# Editing a helical minibinder against a Pichia CoA-binding domain

A phenylalanine on one of the target's helices offers its aromatic ring to the binder, beside a run of loops containing valine, proline, glycine and asparagine. The target is a CoA-binding domain-containing protein from Pichia, possibly a single domain of it, and the binder is a minibinder of 75 residues. All structures and binding effects described here are computed, not measured.

Target sequence: MFFAPGRKYAVLGASTNRGKFGNKILRWYINHKLPVKPINPSAEEVEGVKAYPTLNKYIEDLSISDEPIGVSVVTPPQVSFEMFKEVLEKRNADKIASIWFQPGSFDSKVVKYVIEKLGVSKDSVISNNDCILVSGEGKLRDEI

Starting binder sequence: DEEVEELLQELLEFMREVFDEYGDEDDIDEKFDVFYNFQRAVKKFASSMSPEEKMEEMIEIVEELLEEFLEKKRQ

The two are predicted to dock like this:
Amino acid sequence: MFFAPGRKYAVLGASTNRGKFGNKILRWYINHKLPVKPINPSAEEVEGVKAYPTLNKYIEDLSISDEPIGVSVVTPPQVSFEMFKEVLEKRNADKIASIWFQPGSFDSKVVKYVIEKLGVSKDSVISNNDCILVSGEGKLRDEI
Amino acid sequence: DEEVEELLQELLEFMREVFDEYGDEDDIDEKFDVFYNFQRAVKKFASSMSPEEKMEEMIEIVEELLEEFLEKKRQ
């Protein structure tokens, strides 16, 4: 399951450009009242929400009582792979509960990596080209 | 319907194969847009449509979307 009650989220590849899907997906989370942070290497905020340059920086800001996060991925496969590699290197693997790879953001290498090395349950990784902007509301309803 | 869901998954995989061959690896929005428009259209199918009608329409939509994508690549 990608969603869970009380889970916080990140959008890896959030953009300040409202024409990009990274921005549209961030706005989707905001509109559905889900706690979310944009991950962007240079922006200080996106759509009025504080941005973090990496997943690790966001994870380090979580309180000890926060559950592991869900990540929507909107970056090319190599960028996605390097980000999750950094998460593992910083020993933050147990802070990732679920991953939704948006269309175009994954290949077999990165999907295998997050399951086998990062240890995210296969049932909590979406890599079937399902799009959150279409299926997200229904999946949110079914899982929460 | 199981047949409709199976065709949906086959068409998604077919589009991915086209993008692997003809798409720009770094242009995620280009690929995302095609997947998004297809899935949005399928979501809007009337409940009165038969599985056969849904499958026929899905194939037509994919053909149109991929023709537009490939046409842009030739320019």
């Amino acid at each position: 399951m990608f969603f869970a009650p009380g889970r916080k989220y990140a959008v890896l590849g959030a953009s300040t450009n409202r024409g990009k899907f990274g921005n549209k997906i961030l706005r989707w989370y905001i509109n559905h009242k889900l706690p979310v942070k944009p991950i962007n290497p240079s922006a200080e905020e996106v759509e009025g929400v504080k941005a973090y340059p990496t997943l690790n920086k966001y994870i380090e800001d979580l309180s000890i009582s926060d559950e592991p996060i869900g990540v929507s991925v909107v970056t090319p496969p190599q960028v996605s792979f390097e980000m999750f590699k950094e998460v593992l290197e910083k020993r933050n693997a147990d802070k990732i509960a679920s991953i939704w790879f948006q269309p175009g953001s994954f290949d077999s290498k990165v999907v295998k990596y997050v399951i086998e090395k990062l240890g995210v349950s296969k049932d909590s990784v979406i890599s079937n080209n399902d799009c959150i902007l279409v299926s997200g509301e229904g999946k949110l309803r079914d899982e929460i | 319907d199981e047949e409709v869901e199976e065709l949906l998954q086959e068409l998604l995989e077919f589009m991915r194969e086209v993008f692997d061959e003809y798409g720009d690896e770094d242009d995620i929005d280009e690929k995302f847009d095609v997947f998004y428009n297809f899935q949005r259209a399928v979501k809007k199918f009337a409940s009165s449509m038969s599985p056969e009608e849904k499958m026929e329409e899905m194939i037509e939509i994919v053909e149109e979307l991929l023709e537009e994508f490939l046409e842009k690549k030739r320019q």

The binder meets the target mainly through its second helix, from Ile28 to Lys43. Binder Asp29, Phe32, Asp33 and Tyr36 gather around the target's Phe21. Each design is made from, and compared with, the best one so far, called the baseline.

## R40L

Binder Arg40, on helix 2, only grazes target Val134. If R40L is engineered into this binder, the target is predicted to find it an essentially unchanged partner. Leucine makes the same glancing contact, which suggests that the charge contributes little here. The baseline keeps Arg40.

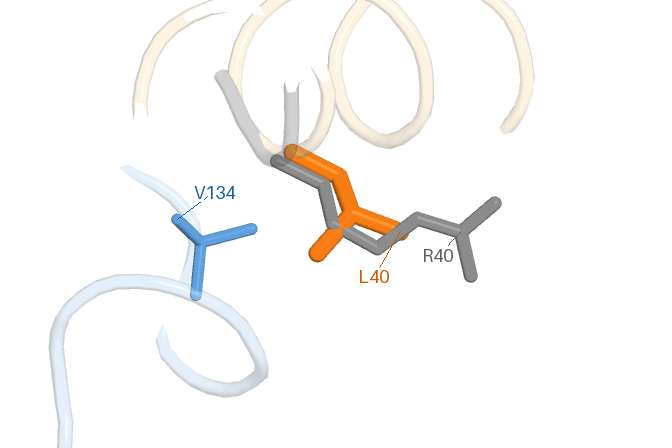
R40L beside target Val134, with the old side chain in gray, the new one in orange and target residues in blue. Here and below, any dashes link polar atoms that lie close in one sampled model; only those that persist from model to model count as bonds in the text.

## E25D and F35E

Binder Glu25, in the loop before helix 2, brushes target Pro76, while Phe35 on the helix rests against Pro103 and Asn129. After E25D and F35E, predicted binding deteriorates sharply, and the design cannot be placed reliably on the target. Trading an aromatic ring on proline for a carboxylate is a plausible cause, but the shortened loop residue may share the blame. Both edits are dropped.

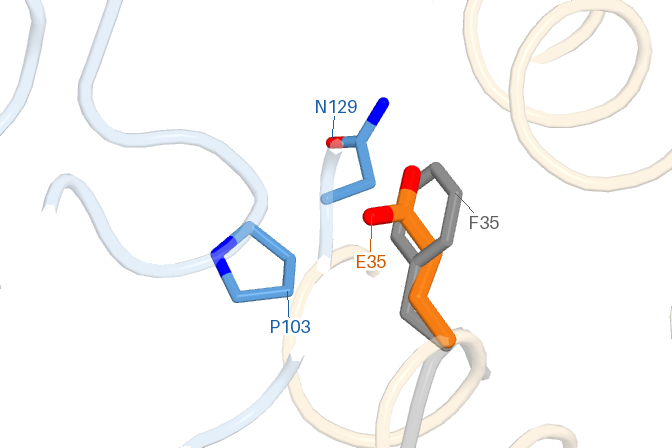
F35E near target Pro103 and Asn129, with the variant laid onto the baseline's pose.

## R40M

R40M swaps binder Arg40, at the fringe of target Val134, for a flexible, nonpolar side chain. The edit is flagged as a possible no-op for predicted affinity. Methionine does settle more fully against Val134, but a closer contact at this edge apparently adds little. Arg40 stays.

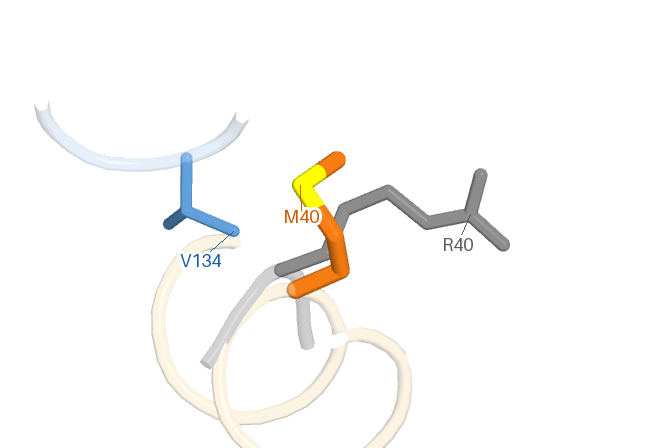
R40M next to target Val134.

## I28Q

Binder Ile28, early in helix 2, nestles against target Val74, Thr75, Gly104 and Ser105. The I28Q variant is expected to bind less avidly than the baseline. Its position on the target is uncertain, so no new contacts can be described. A polar amide probably suits this loop surface less well than a branched hydrocarbon does, and Ile28 is retained.

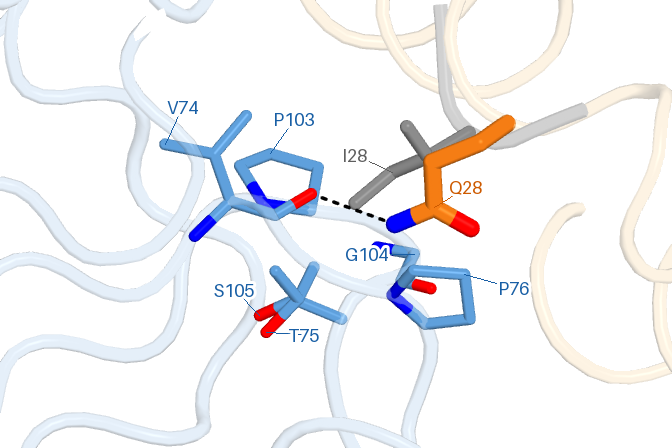
I28Q among target Val74, Thr75, Pro76, Pro103, Gly104 and Ser105.

## F32M and D33L

Binder Phe32 sits mid-interface against target Phe21, Ile25, Gln102, Pro103, Cys131 and Leu133, and its neighbor Asp33 lies against Phe21. For F32M with D33L, the prediction is a probable improvement, and the pair enters the baseline.

Met32 keeps Phe21, Gln102 and Pro103 but gives up the rest, and binder Tyr36 loses touch with Cys131. Leu33 still meets Phe21. Methionine may fit the hollow more comfortably, or removing a charge beside the target's ring may help; this design cannot separate the two.

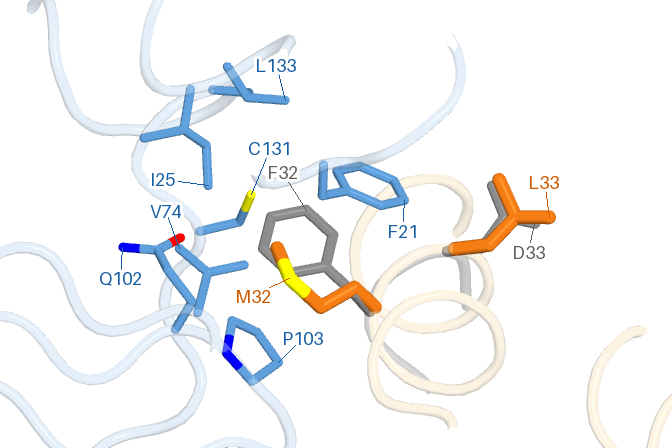
F32M and D33L with target Phe21, Ile25, Val74, Gln102, Pro103, Cys131 and Leu133.

## I28D

I28D puts a short, charged side chain where binder Ile28 covers target Val74, Thr75, Gly104 and Ser105. Of the two designs, the baseline is predicted to be the better binder by far. No dependable bound arrangement emerges for the variant. Burying a carboxylate costs more than burying an amide, which may be why aspartate fares worse than glutamine. The edit is discarded.

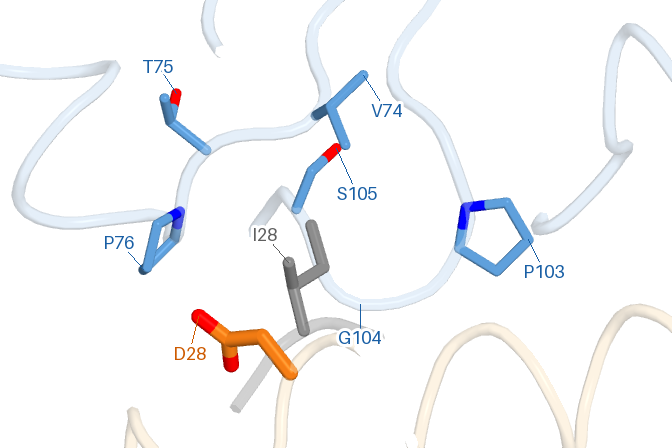
I28D facing target Val74, Thr75, Pro76, Pro103, Gly104 and Ser105.

## Y36I

Binder Tyr36, on helix 2, spans target Phe21, Leu133 and Val134. With Y36I built in, the target is expected to find the binder a looser partner. Isoleucine keeps Phe21 and Val134 and picks up Cys131, but no longer reaches Leu133. This hydrophobic patch seems to prefer the breadth of a ring, so the baseline keeps tyrosine.

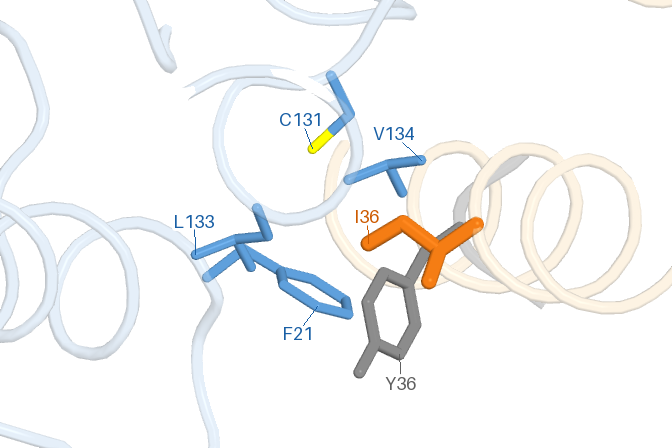
Y36I against target Phe21, Cys131, Leu133 and Val134.

## E25R and I28V

E25R reverses the charge of the binder residue that skims target Pro76, and I28V trims the one covering Val74, Thr75, Gly104 and Ser105. Modelled binding deteriorates, and neither edit is kept.

Arg25 finds no lasting partner. Val28 touches Val74, Pro76 and Gly104 but loses Thr75 and Ser105. Elsewhere, binder Asp29 stops resting against Phe21, while Tyr36 regains Cys131 and Glu68 forms a salt bridge with target Lys24. The binder may be sitting slightly differently, through either edit or both.

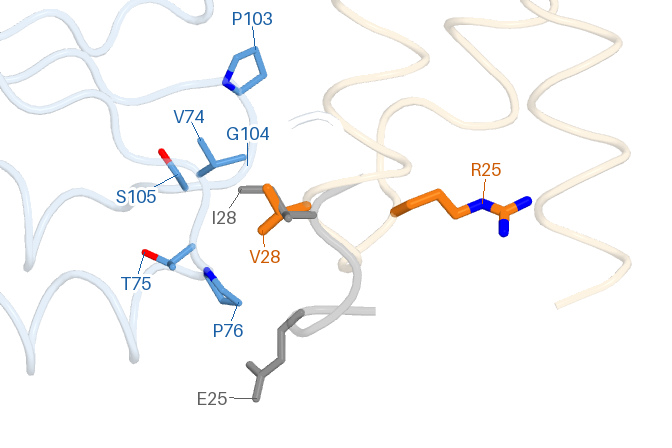
I28V and E25R with target Val74, Thr75, Pro76, Pro103, Gly104 and Ser105.

## R40P

R40P places proline inside helix 2, where binder Arg40 has only a light contact with target Val134. The predictions flag a possible large loss of affinity, and yield no trustworthy complex. Since leucine and methionine are tolerated, the backbone is the likely problem: proline lacks the amide hydrogen a helix needs and can kink it. The baseline is unchanged.

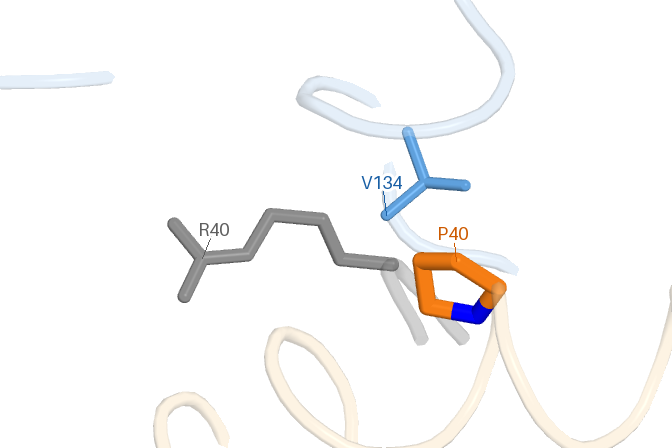
R40P near target Val134.

## M32V and L33K

Binder Met32 reaches target Phe21, Gln102 and Pro103, and Leu33 leans on Phe21. The variant carrying M32V and L33K is predicted to bind far less avidly than the baseline, and its placement is unresolved. Valine is short and a poor helix former, while lysine brings a charge to the target's ring, so either could be responsible. Met32 and Leu33 remain.

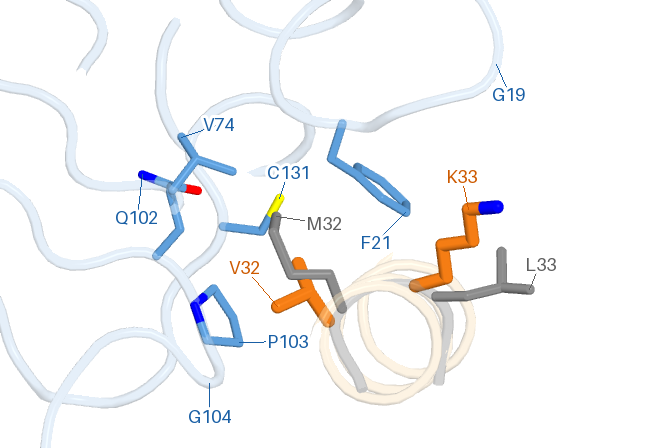
M32V and L33K, laid onto the baseline's pose, near target Gly19, Phe21, Val74, Gln102, Pro103, Gly104 and Cys131.

## E25F

E25F installs an aromatic ring in the binder's loop, where Glu25 just reaches target Pro76. The computed verdict is a probable severe impairment, with no convincing bound position. So faint an original contact does not explain the result, although the glutamate might help shape the turn into helix 2. Glu25 is kept.

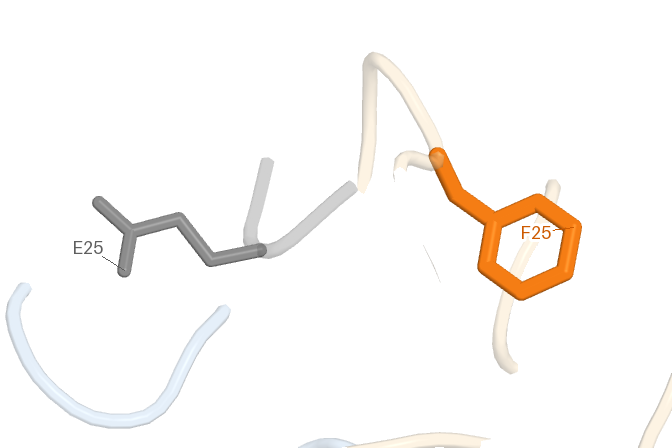
E25F laid onto the baseline's pose, with no target residue close enough to be drawn.

## D29M

Binder Asp29, on helix 2, lies against target Lys20 and Phe21 and hydrogen-bonds to the backbone of Phe21. Between the baseline and the D29M variant, the predictions strongly favor the baseline. The variant has no well-defined place on the target. Methionine cannot reproduce a carboxylate's hydrogen bonding, so it probably removes an anchor, and Asp29 stays.

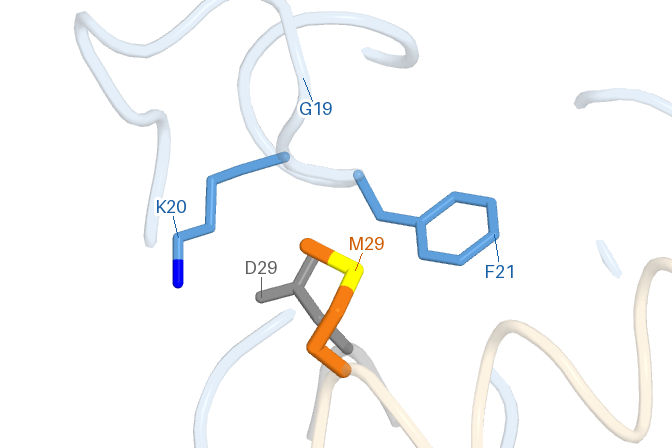
D29M beside target Gly19, Lys20 and Phe21.

## L33Q

Binder Leu33 flanks the ring of target Phe21. If L33Q is introduced, the target is predicted to find the binder a comparable partner. Glutamine also lies against Phe21, and binder Met32 adds a contact with Val74. Position 33 evidently need not be strictly hydrophobic. With no gain, the baseline keeps leucine.

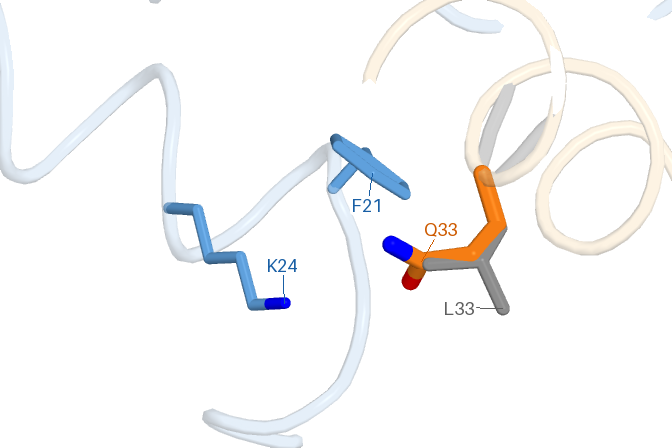
L33Q with target Phe21 and Lys24.

## L12K

Binder Leu12 reaches from helix 1 to target Asn129. After L12K, predicted binding improves, and this design becomes the baseline. Lysine preserves the Asn129 contact, hydrogen-bonds to the backbone of Asn128 and forms a salt bridge with Asp130. Its long stem and charged tip appear to match this polar, acidic loop better than leucine does.

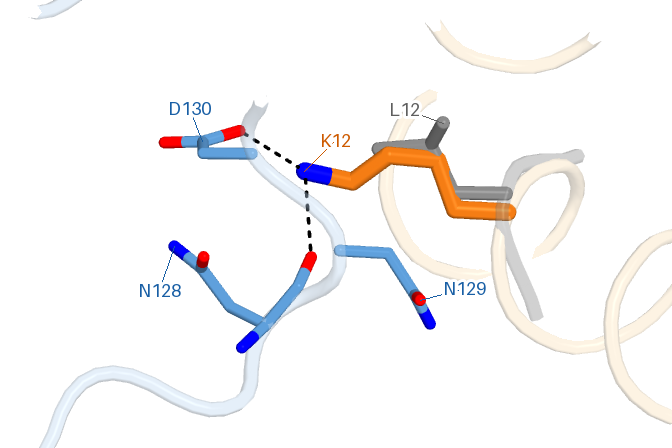
L12K at target Asn128, Asn129 and Asp130.

## Q39G

Binder Gln39, on helix 2, hydrogen-bonds to the backbone of target Asn129 and Cys131 and touches Asp130 and Val134. Q39G is flagged as a possible gain in predicted affinity, and it joins the baseline.

Glycine retains only a faint contact with Val134, while binder Met32 regains target Ile25. Losing hydrogen bonds and putting glycine in a helix would normally be costly, so the local contacts do not explain the gain. Perhaps removing bulk lets the helix seat better.

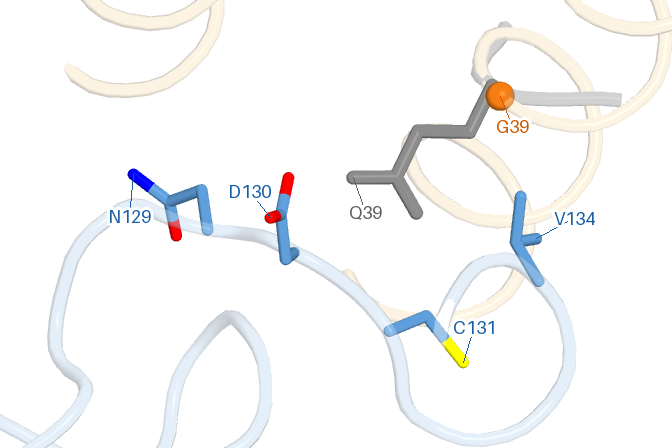
Q39G opposite target Asn129, Asp130, Cys131 and Val134.

## K12T and E25R

In the current baseline, binder Lys12 touches target Asn129 and pairs with Asp130, while Glu25 skims Pro76 and Pro77. The variant with K12T and E25R is expected to bind less avidly. Thr12 keeps Asn129 but loses the salt bridge, and Arg25 merely brushes Pro76 and Gln78. The missing charge pair is a plausible cause, though E25R also appears in an earlier weakened design. Neither edit is carried forward.

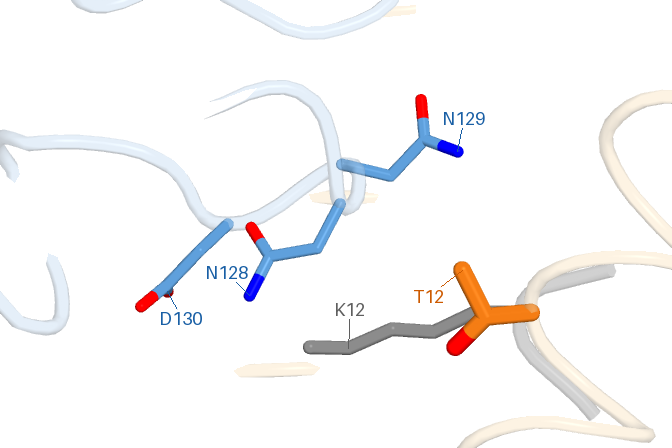
K12T near target Asn128, Asn129 and Asp130.

## D29T

D29T substitutes a small, neutral, polar residue for binder Asp29, which contacts target Lys20 and hydrogen-bonds to the Phe21 backbone. The forecast is a probable major impairment, and the complex cannot be modelled with confidence. Together with the methionine result, this suggests that neither a nonpolar chain nor a hydroxyl can stand in for the carboxylate. Asp29 is retained.

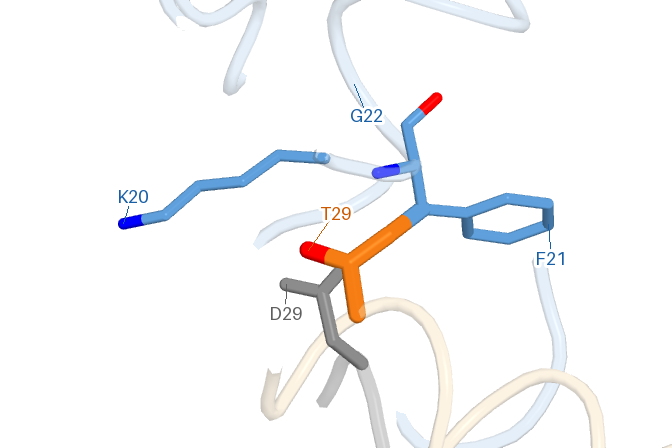
D29T beside target Lys20, Phe21 and Gly22.

## The resulting binder

The best design carries L12K, F32M, D33L and Q39G. It is predicted to bind far better than the starting design, with a confidently modelled interface.

Final binder sequence: DEEVEELLQELKEFMREVFDEYGDEDDIDEKMLVFYNFGRAVKKFASSMSPEEKMEEMIEIVEELLEEFLEKKRQ

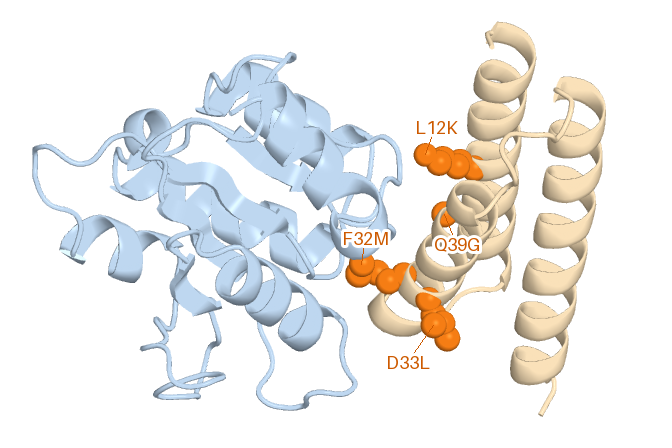
The whole final complex, with the target in pale blue, the binder in pale orange and side chains that differ from the start as orange spheres.

## What this target wants

The predictions favor an unbroken helix with a largely nonpolar face and well-placed charges. On the binder, position 28 suits isoleucine against target Val74, Thr75, Gly104 and Ser105, and position 36 suits tyrosine across Phe21, Leu133 and Val134. Methionine at 32 does well alongside leucine or glutamine at 33. Phe35 on target Pro103 looks worth keeping, though it is never changed alone.

The favored charges are aspartate at binder position 29, bonded to the backbone of target Phe21, and lysine at 12, paired with Asp130. Glycine is preferred to glutamine at 39, and position 40 accepts arginine, leucine or methionine.

The predictions argue against polar residues at 28, replacing Asp29, shrinking Tyr36 to isoleucine, proline at 40, and valine at 32 combined with lysine at 33. Glu25 is also best left alone: every design that changes it is predicted to bind less well, although only phenylalanine is tested there by itself.